The target is 7,8-dihydroneopterin aldolase from Actinomycetes.

Target sequence: MGGDVPGTIELKGLTVHGHHGVYENERAQGQAFVVDVSLEVDLQKSIASDEVGDTVHYGELADELAAIVAGEPVKLIETLTSRLLDHCLSSPLVQAATVTVHKPHAPIPHAFGDVAVTLSGRRS

Starting nanobody, numbered sequentially along the chain: QVQLVESGGGPVEAGGSLRLSCAASGRTRNLKYMAWFRQAPGKEREFLSVLNLITGKTSIADSVKGRFTMSRDPAKITVYLQMNGLKPEDTAVYYCAASDLSLGYREPRPEEYDDWGQGTQVTVSS

A model of the two together, with the target as the first chain:
Amino acid sequence: MGGDVPGTIELKGLTVHGHHGVYENERAQGQAFVVDVSLEVDLQKSIASDEVGDTVHYGELADELAAIVAGEPVKLIETLTSRLLDHCLSSPLVQAATVTVHKPHAPIPHAFGDVAVTLSGRRS
Amino acid sequence: QVQLVESGGGPVEAGGSLRLSCAASGRTRNLKYMAWFRQAPGKEREFLSVLNLITGKTSIADSVKGRFTMSRDPAKITVYLQMNGLKPEDTAVYYCAASDLSLGYREPRPEEYDDWGQGTQVTVSS
Repeated sequence: MGGDVPGTIELKGLTVHGHHGVYENERAQGQAFVVDVSLEVDLQKSIASDEVGDTVHYGELADELAAIVAGEPVKLIETLTSRLLDHCLSSPLVQAATVTVHKPHAPIPHAFGDVAVTLSGRRS
Repeated sequence: QVQLVESGGGPVEAGGSLRLSCAASGRTRNLKYMAWFRQAPGKEREFLSVLNLITGKTSIADSVKGRFTMSRDPAKITVYLQMNGLKPEDTAVYYCAASDLSLGYREPRPEEYDDWGQGTQVTVSS
């Protein structure tokens, strides 16, 4: 049986300490960021082979995304979100991706539940 | 489009040590992994080690764990393979390879590595 087998791989709640933000105390002290990723992938080969090398290795992806979040700080969470999206789309198996970055402890002088940015992209 | 140059091979007596290096140049911006493989006469290419250039993590094949260590020069895209306790069965051509795939695989799938060095001969005498 030929053809694609489209599927979704999700990584939710990846929590990493990072130093992103516009304020000096944010850059100095850091805070938790939470990353959600949804990947559109053709799963035909991995289903047939049952080999981790034929699919997105979500453990290695998580390590790579965590290293980006823990790494060089940016000012805006949409900049971080864009970098994580670009990383996901650099995988040849990923047809499209949606990345959400949450900043639940943003320095906002009001009661709130969350602040997040979501970006989506497609492999051209 | 990435050029890989290995060095550091040569003859060595059993029990000895060698340090191989591999320098990457050219279109290196998107490299995700650099790896060491070897090929003994009459055998298939064998995975030895890989470094994830994003995380800095390394993985070593069980067959050489405890004897071989992979590392990198943080100032440039150069990786090393430190080989200790060398045995005659370590005699092979040692290859450096690079991949821009971001799938996070650590196992040897040579077809997923598009860029290869010319190889450097290691000969271990008894």

Every structure and outcome here is a model's prediction, and none is a laboratory measurement.

Round 1 makes N52K, S102H and R109N in the nanobody, and predicted affinity falls. The starting N52, in CDR2, hydrogen-bonds to target E64, while in CDR3 S102 rests on target S91 and R109 has no stable partner. The variant cannot be placed reliably, so no one change can be blamed. The starting design remains the running best.

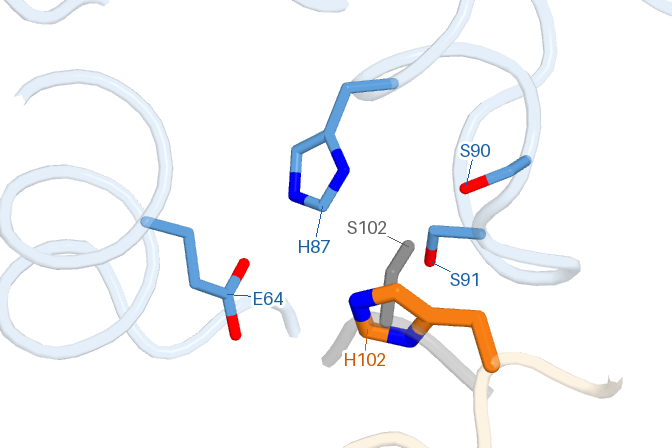
S102H near target E64, H87, S90 and S91, with the old side chain gray, the new one orange and target residues blue. Dashes in these pictures mark polar contacts in a single prediction; the text goes by what most predictions agree on, which may be fewer bonds.

Round 2 pairs Y33R in CDR1 with Y105F in CDR3, and predicted affinity rises. Position 33 loses its hydrogen bond to target E64, but the nanobody shifts. Where Y105 only grazed target E60, F105 nestles against target V56, L61, C88, S91 and V94, a largely nonpolar pocket that plausibly prefers a ring without a hydroxyl. The neighboring backbone gains hydrogen bonds, from L103 to target E64 and from G104 to the backbone of target H57. Both changes are kept.

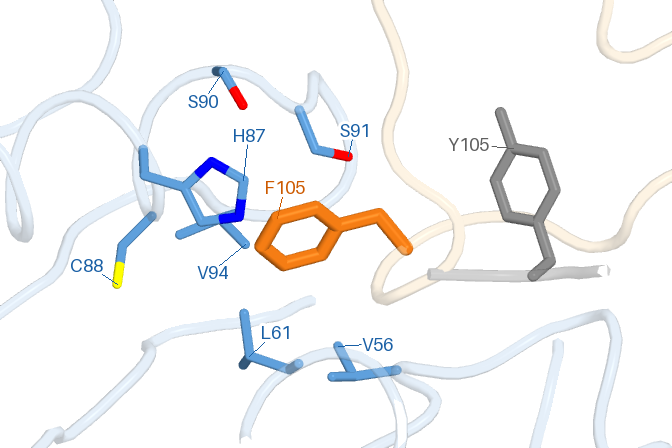
Y105F, with the old binder laid onto the new pose, among target V56, L61, H87, C88, S91 and V94.

In round 3, I54V, R106G and P110E are together predicted to be helpful. In CDR2, I54 lay against target E64 alone, whereas the shorter V54 also reaches I68 and H87, and binder N52 now packs on E64. CDR3 positions 106 and 110 have no lasting contact before or after. A snugger CDR2 may be the reason, though no change is isolated. This becomes the running best.

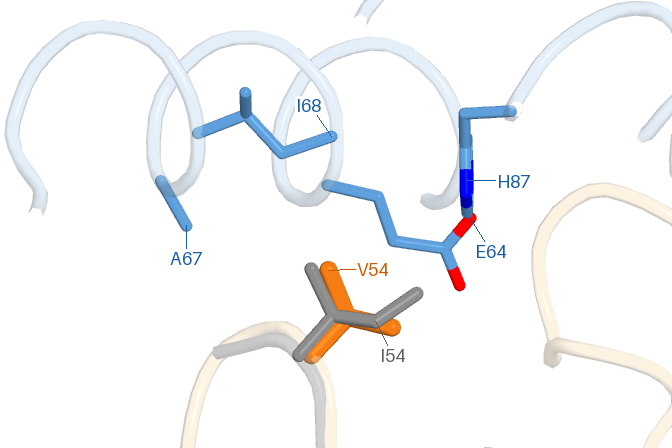
I54V beside target E64, A67, I68 and H87.

Round 4 brings N30D, E107Y and D114A, and predicted affinity holds about level. In CDR3, Y107 covers target V52 and G53 as E107 did, but gives up a hydrogen bond to the G53 backbone, which therefore seems dispensable. Binder positions 30 and 114 make no stable contact either way. The round 3 design stays.

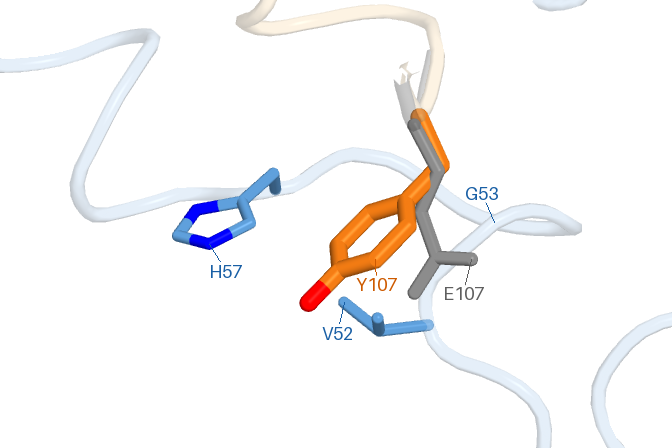
E107Y near target V52, G53 and H57.

With N30D, G56D and D114A in round 5, predicted affinity drops. None of these positions engages the target, before or after. Elsewhere, binder N52 stops packing on target E64, L101 slides from target S91 to P92, and K32 picks up target H87. G56D in CDR2 is the natural suspect, since the other two were tolerated alongside E107Y, but the contacts give no clear explanation. Nothing is kept.

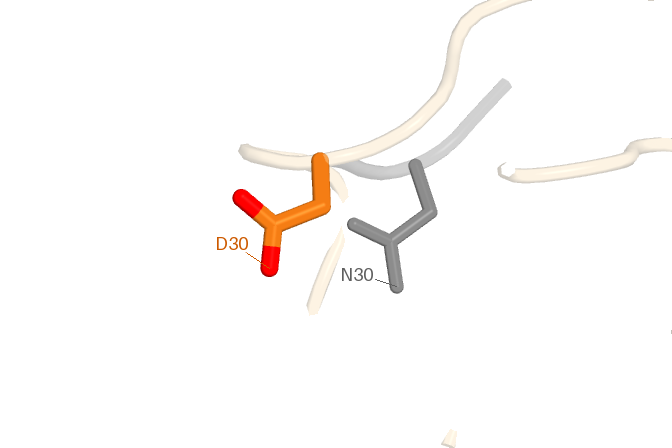
N30D, with no target residue close enough to draw.

The round 6 changes, N52S and V54T, are predicted to be harmful. Binder N52 hydrogen-bonds to target E64, and the shorter serine apparently cannot reach it. The more polar T54 keeps E64 but loses target I68 and H87. A new salt bridge from binder K57 to target E60 evidently does not compensate, and the running best stands.

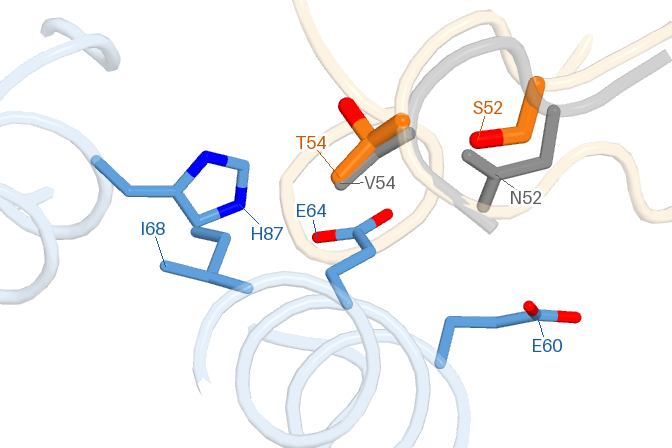
V54T and N52S near target E60, E64, I68 and H87.

Round 7 tries V54Q, F105Y and E107M, and predicted affinity falls sharply. No dependable pose emerges to replace the contacts of V54 on the target's helices, F105 in its pocket and E107 at target G53. Restoring the hydroxyl at 105 may be costly in those nonpolar surroundings, though the other changes could contribute. All are discarded.

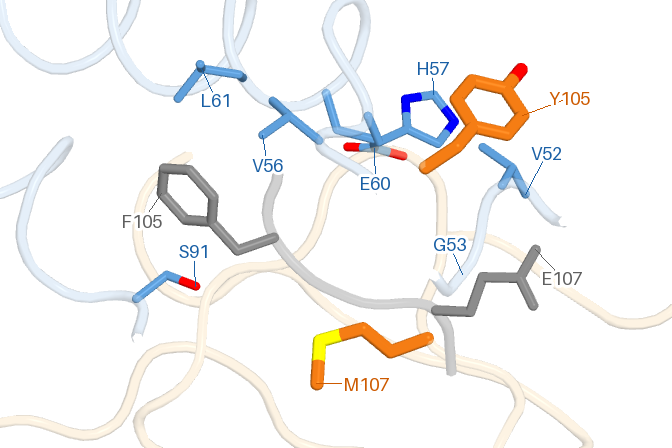
F105Y and E107M, laid onto the earlier pose, near target V52, G53, V56, H57, E60 and L61.

Round 8 rewrites CDR3 with L101R, L103Y and G104F, which lowers predicted affinity. The pose shifts: R101 leaves target S91 and Y103 leaves target E60, both for P92. F104 takes over target V56, L61 and H87 from F105, so the new ring seems merely to displace the old one. The backbone hydrogen bonds from 103 and 104 to target E64 disappear, although binder R33 gains a salt bridge to it. The running best is unchanged.

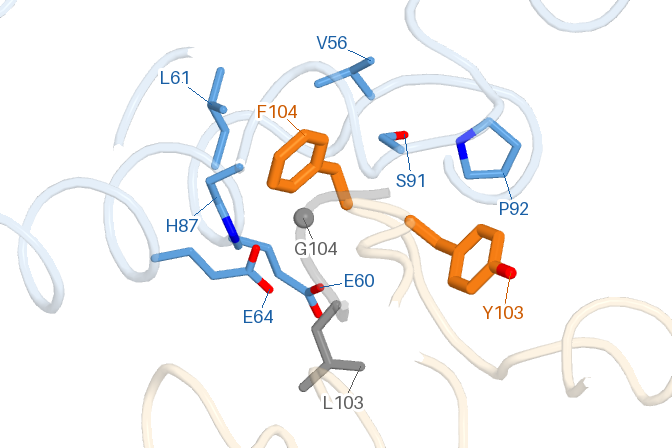
G104F and L103Y near target V56, E60, L61, E64, H87 and P92.

T55R and L101Y, in round 9, are predicted to be very harmful. In CDR2, T55 sits against target D63, E64 and A67, while L101 leans on target S91. Arginine might seem a match for those acids, but both replacements are bulkier and may not fit. With no trustworthy pose, that remains a guess, and neither is kept.

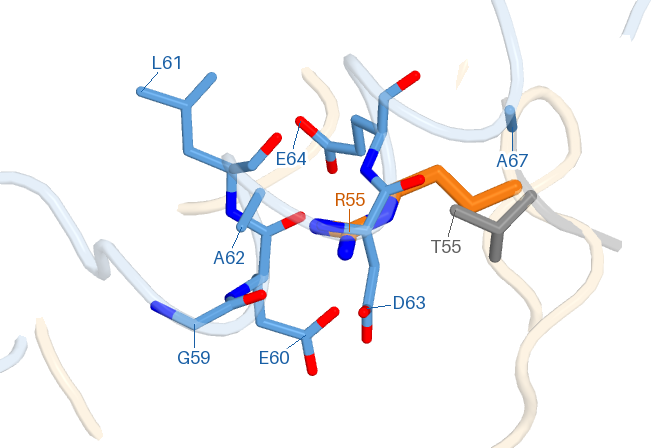
T55R, laid onto the earlier pose, beside target E60, D63, E64 and A67.

Round 10 combines T55I, F105S and R109Y, and predicted affinity plunges. The complex cannot be modelled with confidence. Serine is too small to fill the F105 pocket, and tyrosine cannot reproduce the salt bridge that R109 makes with target D54 in the running best. Either loss could matter, as could the nonpolar I55 beside target D63 and E64. The variant is dropped.

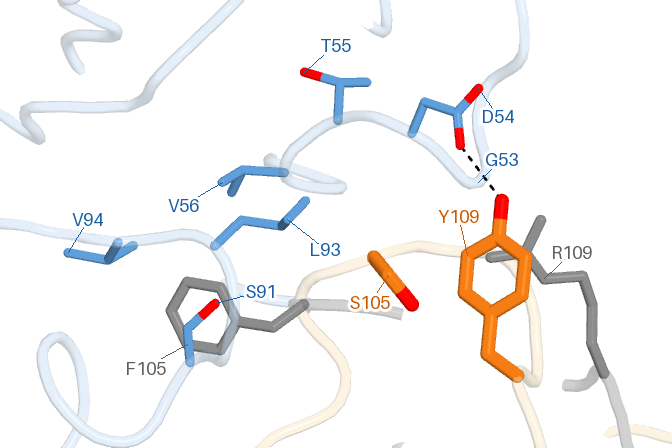
F105S and R109Y near target G53, D54, V56, S91 and V94.

For K32S and F105L in round 11, predicted affinity again falls steeply. No convincing pose is found. K32, in CDR1, only brushes target H87, so suspicion rests on the well-embedded F105. Leucine is hydrophobic too, which suggests that the pocket also needs the ring's size and flat shape. The running best stays.

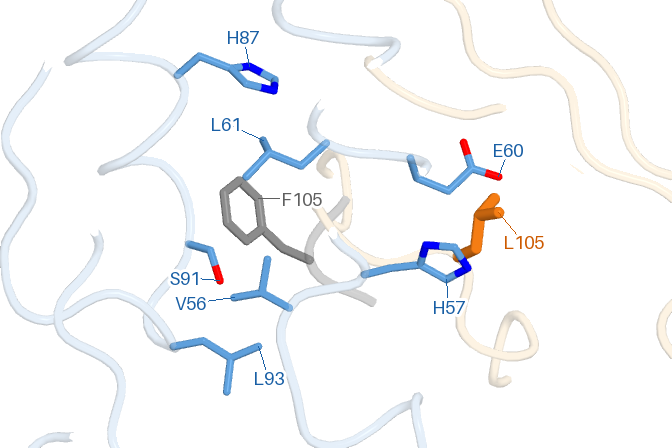
F105L, laid onto the earlier pose, near target V56, L61, H87 and S91.

Round 12 introduces V54K, L103I and F105G, a set predicted to be strongly harmful. The nanobody finds no settled position. Glycine offers the pocket no side chain, lysine puts a charge where valine met target I68, and isoleucine branches beside a backbone that bonds to target E64. Their effects cannot be separated, and none carries forward.

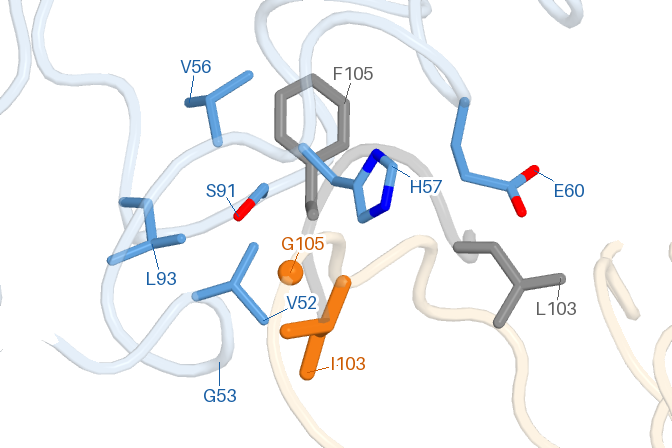
F105G and L103I, laid onto the earlier pose, near target V56, H57, E60 and S91.

Round 13 makes R33N, E107Y and D114A, and predicted affinity goes up. Positions 33 and 114 have no stable contact before or after, and Y107 again covers target V52 and G53 without the hydrogen bond. Binder N52 gains a hydrogen bond to target E60, while V54 lets go of target I68. Comparison with round 4 points to an indirect effect of R33N, although N30D is also absent here. This is the new running best.

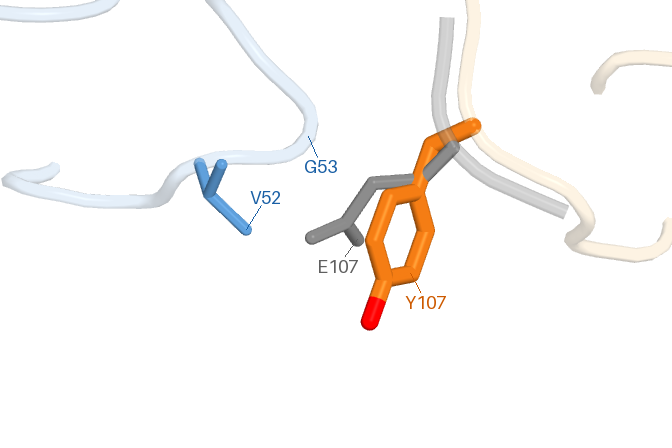
E107Y against target V52 and G53.

With V54A, L103F and F105L in round 14, predicted affinity takes a large fall. V54 had rested on target E64 and H87, and L103 on target E60, but the variant has no reliable pose. A ring at 103 apparently cannot stand in for the one removed from the pocket at 105, at least with 54 trimmed too. The round 13 design stays.

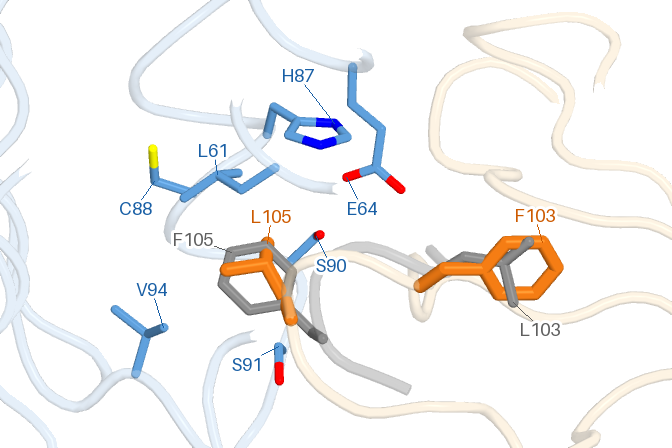
F105L and L103F near target L61, E64, H87, C88, S91 and V94.

Round 15 tests S102N, F105N and Y107F, and the combination is predicted to be severely harmful. In a shifted pose, N102 keeps serine's hydrogen bond to target E64 and adds bonds to target H87 and the S90 backbone. But the polar N105 abandons the pocket and only skims target E60, F107 loses target V52, and binder N52 and L103 lose their contacts with E60. The new polar bonds seem a poor trade for the lost packing.

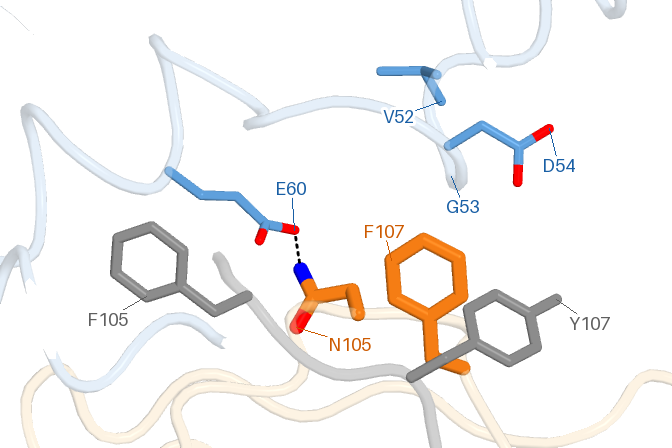
F105N and Y107F, with the old binder laid onto the new pose, near target V52, G53, D54 and E60.

The best design overall comes from round 13 and carries Y33N, I54V, Y105F, R106G, E107Y, P110E and D114A. Its predicted affinity is far above the start's, with moderate confidence in the modelled interface.

Final sequence: QVQLVESGGGPVEAGGSLRLSCAASGRTRNLKNMAWFRQAPGKEREFLSVLNLVTGKTSIADSVKGRFTMSRDPAKITVYLQMNGLKPEDTAVYYCAASDLSLGFGYPREEEYADWGQGTQVTVSS

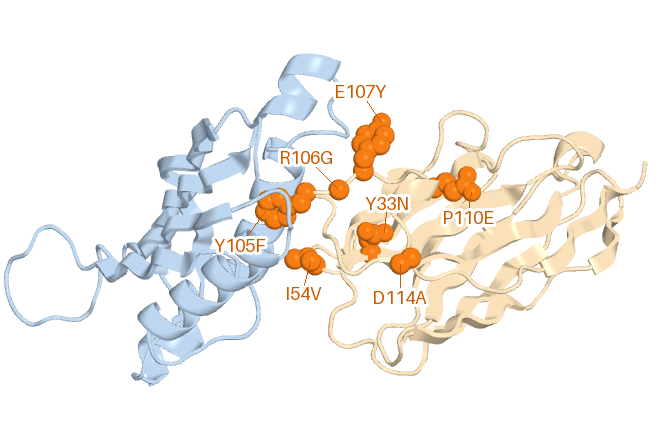
The final complex, with the target pale blue, the binder pale orange and side chains that differ from the start as orange spheres.

Above all, the predictions favor phenylalanine at binder position 105, in the pocket formed by target V56, L61, H87, C88, S91 and V94. Every variant replacing it loses heavily in predicted affinity, though always with other changes present. Next to it, they favor L103 and G104, whose backbone bonds to target E64 and H57, and the small, polar S102, which also bonds to E64.

Along the target's acidic helix, they favor binder N52 bonding to E60 and E64, compact side chains at 54 and 55, and K57 paired with target D63. At the target's loop, glutamate or tyrosine at binder 107 can cover V52 and G53, while binder R109 pairs with target D54, despite lying near target K45. They argue against smaller or polar residues at 105, a competing ring at 104, and probably added bulk at 55 or 101 and an acid at 56.